Designing a minibinder against a bacterial cytoplasmic protein

Target: MRRWEKQKSTYPWKASIDYRQDPEKYRVGKGEQGVLLCEPYKSEILPFWRFKNPQVAAESAEKIATLFNDYLKKGEFVGADMARKFLQMGYTRSRRYANHKGGRKYGPVSGEELPLNGQDQDKVESAQIFYQAWRKAESHPTYHEMKQTWKQKYG

Starting binder: QKYTPEEMLERMNEKGYSLDAIFEALEKYVAENGLEELIEDGSGASMEALMEIMASYSEEEAEALVEEVLQ

Every structure and binding outcome here is a computed prediction, and none has been measured experimentally.

Round 1. Asp41Trp + Glu63Asp reduces predicted binding relative to the starting binder, our working design. In the binder's loop before helix 4, Asp41 only grazes target Lys52, and the much larger Trp merely brushes Lys52 and Tyr97. Position 63, in helix 5, has no lasting contact either way. Binder Ile39 and Met47 lose their packing on target Tyr97 and Leu36, respectively, which may outweigh small gains elsewhere.

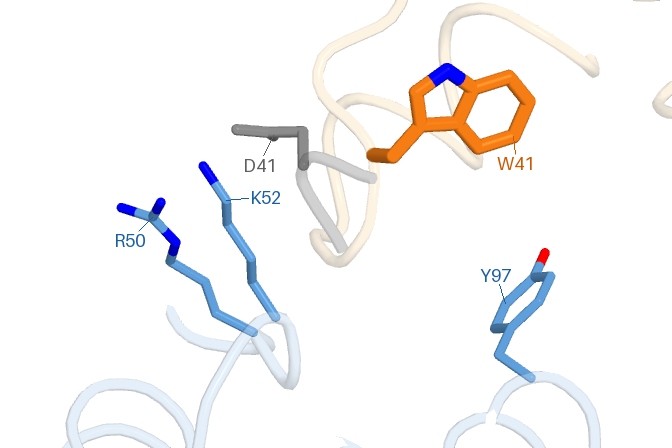
Asp41Trp near target Arg50, Lys52 and Tyr97, with the old side chain gray, the new one orange and target residues blue. Throughout, dashed lines are the polar contacts of just the one model drawn; the text follows the consensus of the predictions, so the two can differ.

Round 2. With Glu48Met, predicted affinity is essentially unchanged. Glu48, in binder helix 4, lies against target Leu46, and the greasier Met reaches Leu36 as well. However, binder Met47 gives up its own contact with Leu36, so this looks like an even trade. The working design keeps Glu.

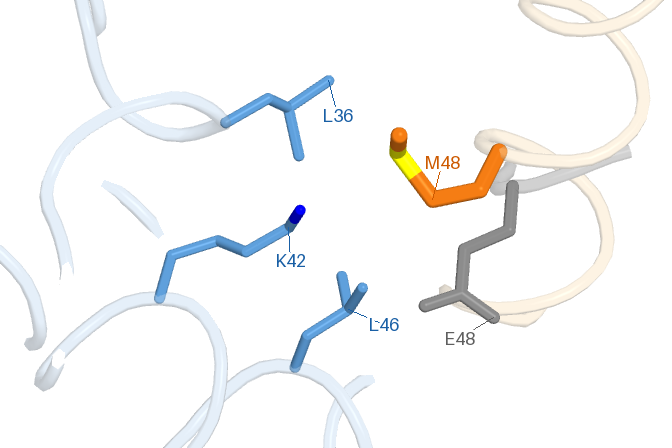
Glu48Met with target Leu36, Lys42 and Leu46.

Round 3. Ser43Phe sharply reduces predicted binding. The small loop serine sits at the edge of target Trp49, Arg50 and Phe51. With Phe, the model cannot place the binder reliably, so there are no new contacts to read. A bulky ring may not fit where the two backbones run close together.

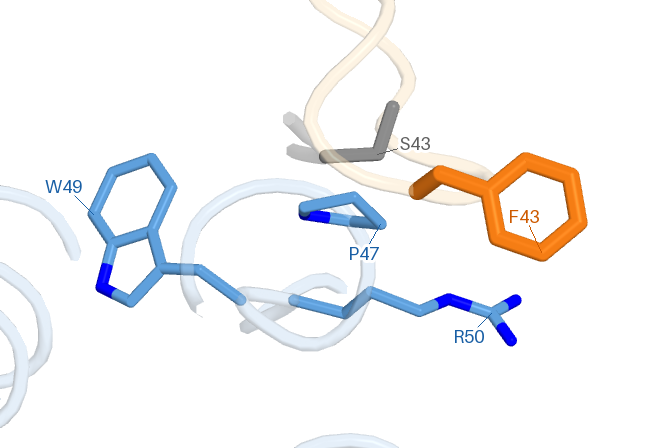
Ser43Phe with target Pro47, Trp49 and Arg50.

Round 4. Predicted affinity falls steeply with Met47Asn + Met51Leu, both in helix 4. Met47 rests on a hydrophobic patch formed by target Leu36, Trp49 and Met89. The shorter, polar Asn keeps only Trp49 of these and hydrogen-bonds to Arg93. Position 51 just skims Leu36 as either residue. The binder shifts, and its Asp20 loses a salt bridge to Arg93. Poorer coverage of the patch is a likely cause, though neither mutation is tested alone.

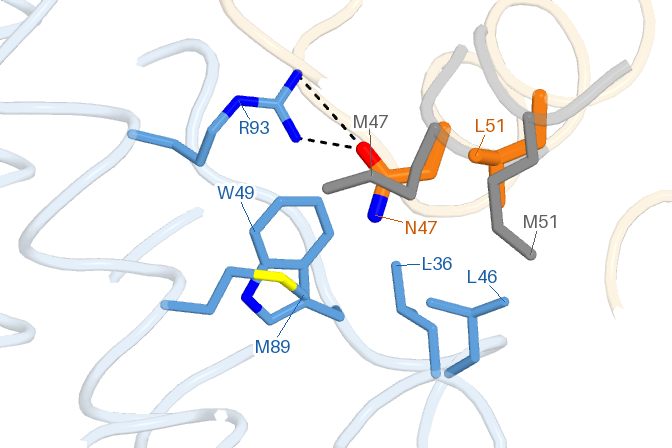
Met47Asn + Met51Leu with target Leu36, Leu46, Trp49, Met89 and Arg93.

Round 5. Gly42Val brings a large fall in predicted affinity. This binder loop glycine makes a backbone hydrogen bond with target Phe51. Val keeps it and adds packing on Phe51 and Tyr97, while binder Met47 slips off Leu36. The contacts hardly explain so large a loss, but a side chain that branches right beside the backbone might strain the loop.

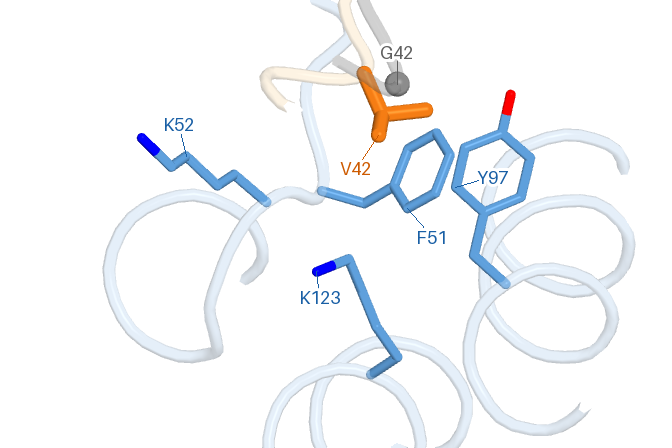
Gly42Val with target Phe51, Lys52, Tyr97 and Lys123.

Round 6. Predicted binding is greatly reduced by Glu27Lys + Glu60Gln. Glu27, in binder helix 2, forms salt bridges with target Arg93 and Arg96 and a hydrogen bond with Tyr97, whereas Glu60 in helix 5 has no persistent contact. The variant yields no trustworthy bound structure. Putting a positive charge against two arginines is the natural suspect, although the pairing leaves that unproven.

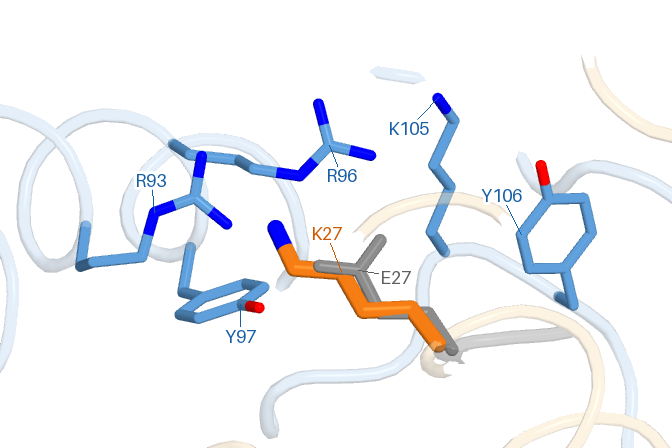
Glu27Lys, laid onto the earlier design's pose, with target Arg93, Arg96, Tyr97, Lys105 and Tyr106.

Round 7. Gly42Gln improves predicted binding and becomes the working design. The loop's backbone bond to target Phe51 survives, and the new side chain lies along Phe51, Lys52 and Tyr97 and hydrogen-bonds to Lys123. Binder Glu40 also gains a backbone hydrogen bond to Lys52. Met47 leaves Leu36 here too, so that loss alone cannot explain the Val result. Gln probably suits the site because it is slim near the backbone and long enough to reach a polar partner.

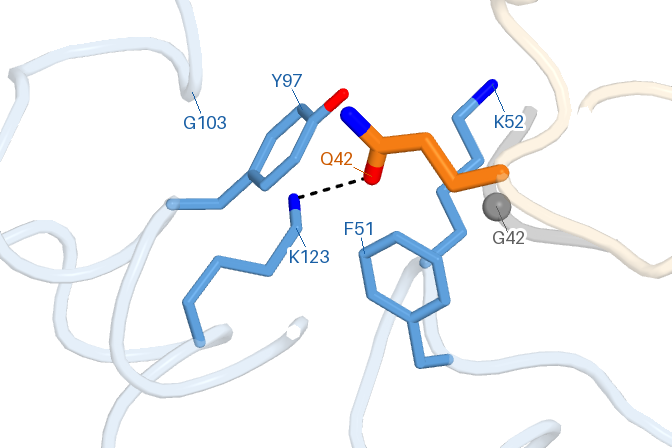
Gly42Gln with target Phe51, Lys52, Tyr97, Gly103 and Lys123.

Round 8. With Gly44Leu, predicted affinity falls a long way. Gly44, at the start of binder helix 4, makes a backbone hydrogen bond with target Trp49. Leu packs against target Leu46 and Pro47 instead, and binder Glu48 loses its place on Leu46. The added bulk seems to disturb a close fit.

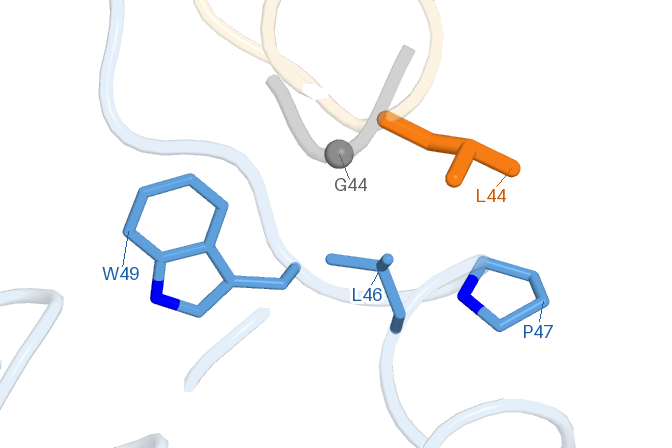
Gly44Leu with target Leu46, Pro47 and Trp49.

Round 9. Tyr17Phe leaves predicted binding about the same. In the working design, this tyrosine between helices 1 and 2 only brushes target Tyr11, and Phe has no regular partner. The hydroxyl appears to contribute little, and the mutation is not kept.

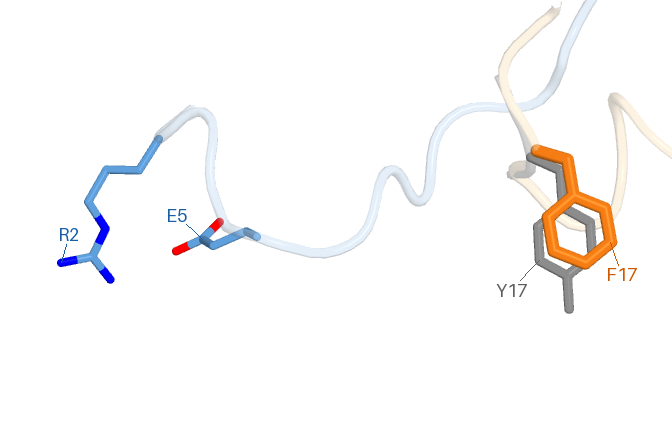
Tyr17Phe with target Arg2 and Glu5.

Round 10. Predicted affinity falls with Glu27Val + Glu67Gln. Val in helix 2 can form neither Glu27's salt bridges to target Arg93 and Arg96 nor its hydrogen bond to Tyr97, and it leans on Arg104 instead. Binder Asp20 picks up Arg96, perhaps softening the loss. Position 67, in helix 5, has no stable contact before or after, so the missing acid at 27 is the likelier cause, in line with round 6.

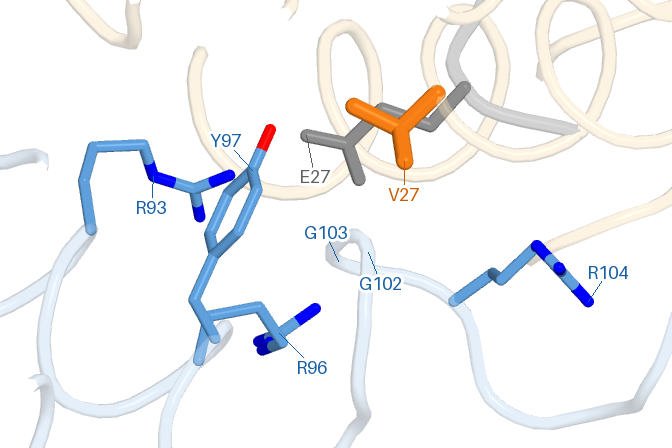
Glu27Val with target Arg93, Arg96, Tyr97, Gly102, Gly103 and Arg104.

Round 11. Asn13Gln + Leu19Gln raises predicted affinity, and both mutations join the working design. In helix 1, Asn13 already packs on target Tyr11, and the longer Gln adds a hydrogen bond to it. In helix 2, Leu19 packs on target Leu36, whereas Gln only skirts Glu32, Val35, Leu36 and Met89. The new hydrogen bond is an appealing explanation, but a polar residue may also suit the patch's rim, and the credit cannot be divided.

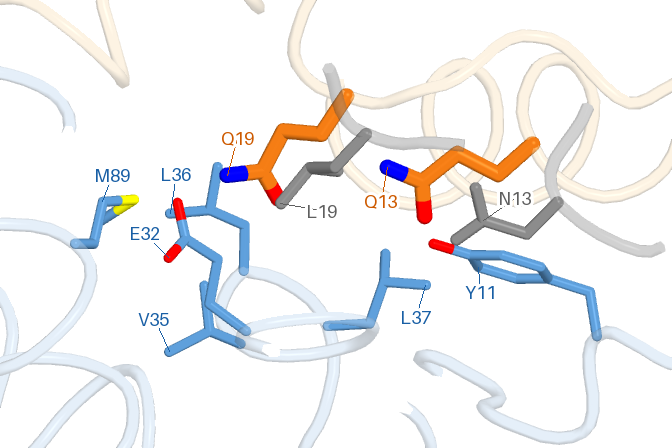
Asn13Gln + Leu19Gln with target Tyr11, Glu32, Val35, Leu36, Leu37 and Met89.

Round 12. Gln13Leu + Ser43Leu reduces predicted binding severely, leaving no dependable model of the complex. Leu in helix 1 cannot make Gln13's hydrogen bond to target Tyr11, and Leu in the loop replaces a serine that now rests against target Arg50. Either could be responsible, but round 3 also suggests that position 43 tolerates large hydrophobic groups poorly.

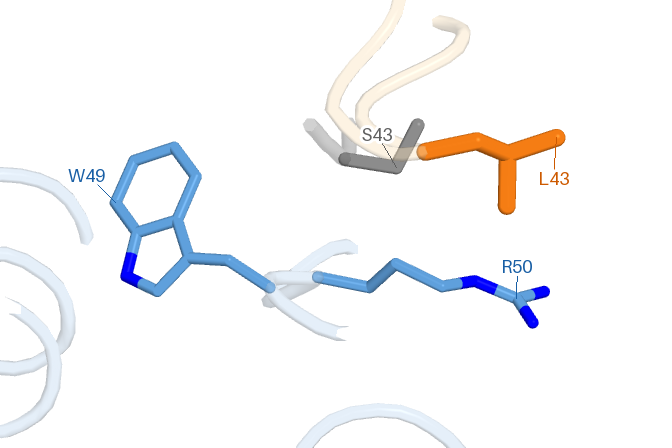
Ser43Leu with target Trp49 and Arg50.

Round 13. Predicted affinity falls sharply with Gln42Glu. Gln ties the binder loop to target Phe51, Lys52, Tyr97 and Lys123, but Glu retains only the packing on Lys52, and the binder moves. You might expect an acid to do well near two lysines. Since the shapes are so similar, the site seems to need the neutral amide, possibly because a charge is costly to tuck against aromatic rings.

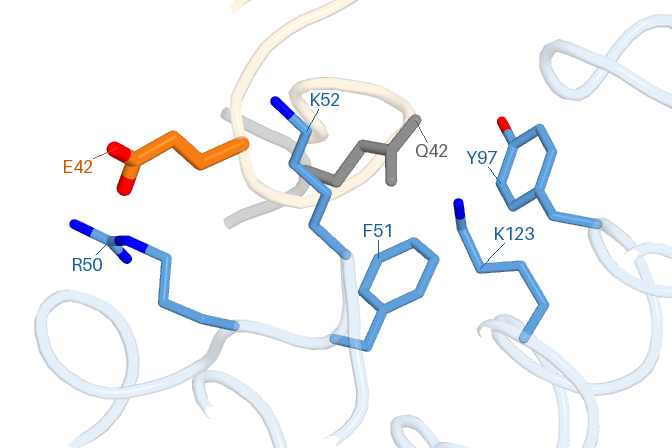
Gln42Glu with target Arg50, Phe51, Lys52, Tyr97 and Lys123.

Round 14. Gly44Met greatly reduces predicted binding. Like Leu, Met at the start of helix 4 presses on target Leu46 and Pro47, and binder Glu48 again loses Leu46. This time the backbone bond to target Trp49 is preserved, so crowding explains the two results better than the loss of that bond does.

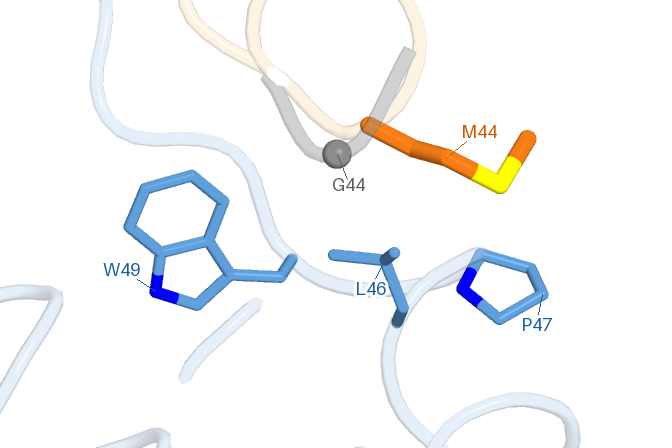
Gly44Met with target Leu46, Pro47 and Trp49.

Round 15. For Phe23Gln + Glu32Phe, both in helix 2, predicted affinity falls heavily. Binder Phe23 covers target Leu36, while binder Glu32 only grazes target Pro108. The variant's placement is too uncertain to interpret. Losing a hydrophobic contact could matter, as could adding an exposed ring, and this round cannot separate them.

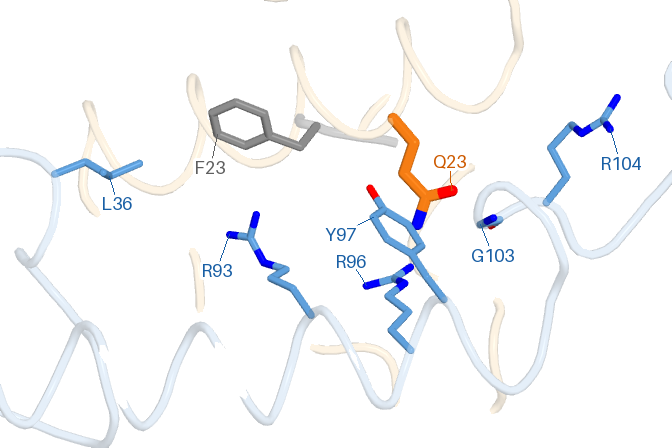
Phe23Gln with target Leu36, Arg93, Arg96, Tyr97, Gly103 and Arg104.

Round 16. Phe23Asp alone reduces predicted binding. This helix 2 position trades its packing on target Leu36 for a salt bridge with Arg93. The binder's other acids reshuffle: Asp20 gains Arg93, Glu27 switches from Arg93 to Arg96, and Glu24 loses Arg96. Another acid apparently competes for the same arginines without making up for the lost ring.

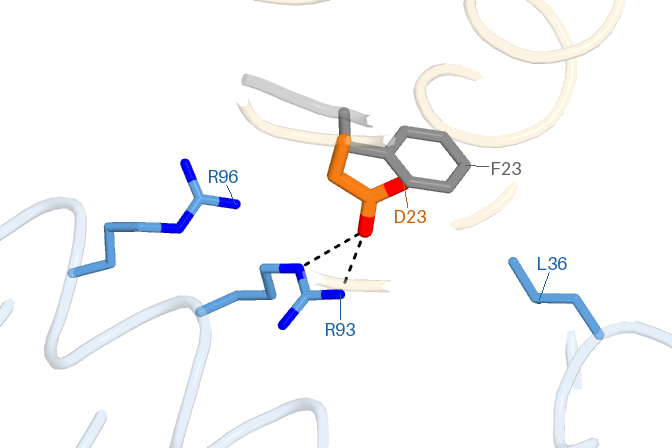
Phe23Asp with target Leu36, Arg93 and Arg96.

Round 17. Predicted binding is effectively unchanged by Glu10Gln + Glu32Tyr, so the working design stays. In helix 1, Gln10 loses the salt bridge to target Lys14 but still packs on Lys14 and Leu37 and hydrogen-bonds to the Ala15 backbone, suggesting that the charge is dispensable. In helix 2, Tyr32 exchanges a glancing contact with target Pro108 for no steady partner. That tolerance of a ring points toward Phe23Gln as the main problem in round 15.

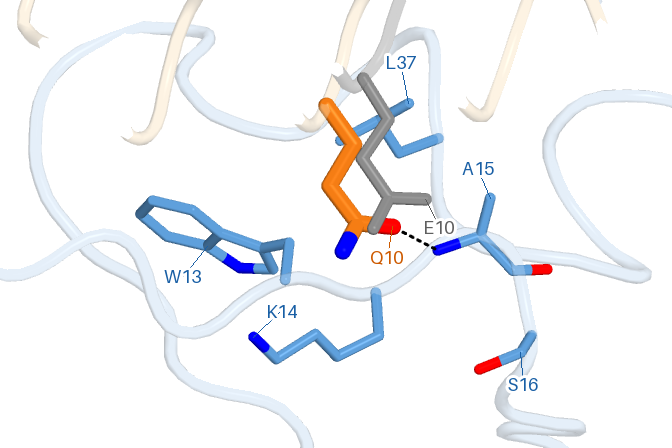
Glu10Gln with target Trp13, Lys14, Ala15, Ser16 and Leu37.

The best design overall comes from round 11 and carries Asn13Gln + Leu19Gln + Gly42Gln. Its predicted binding is greatly improved over the start, and its interface is modelled with confidence.

Final binder: QKYTPEEMLERMQEKGYSQDAIFEALEKYVAENGLEELIEDQSGASMEALMEIMASYSEEEAEALVEEVLQ

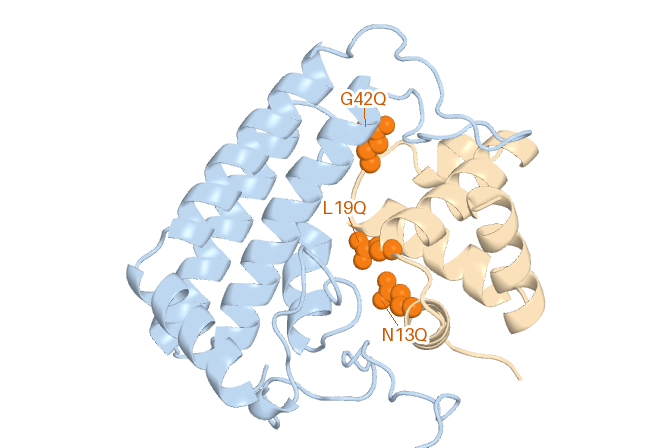
The final complex, with the target pale blue, the binder pale orange and the side chains that differ from the start as orange spheres.

So what does this target want? The predictions favor a close fit between binder positions 42 to 44 and the target loop from Trp49 to Lys52. Position 42 does best with Gln, which packs on Phe51, Lys52 and Tyr97 and reaches Lys123; Val and Glu both fare much worse. Small residues are favored next door, Ser at 43 and Gly at 44, and large hydrophobic replacements are best avoided.

The predictions also favor hydrophobic cover for target Leu36 and Trp49, supplied by binder Phe23 and probably Met47, and acids facing target Arg93 and Arg96. Binder Asp20, Glu24 and Glu27 fill that role, with Glu27 also bonding to Tyr97. Avoid removing or reversing the charge at 27, or adding another acid at the expense of Phe23.

Finally, binder Gln13, which bonds to target Tyr11, and Gln19 are favored as a pair. Positions 10, 17, 32 and 48 accept the replacements described in rounds 2, 9 and 17 with no clear predicted gain or loss.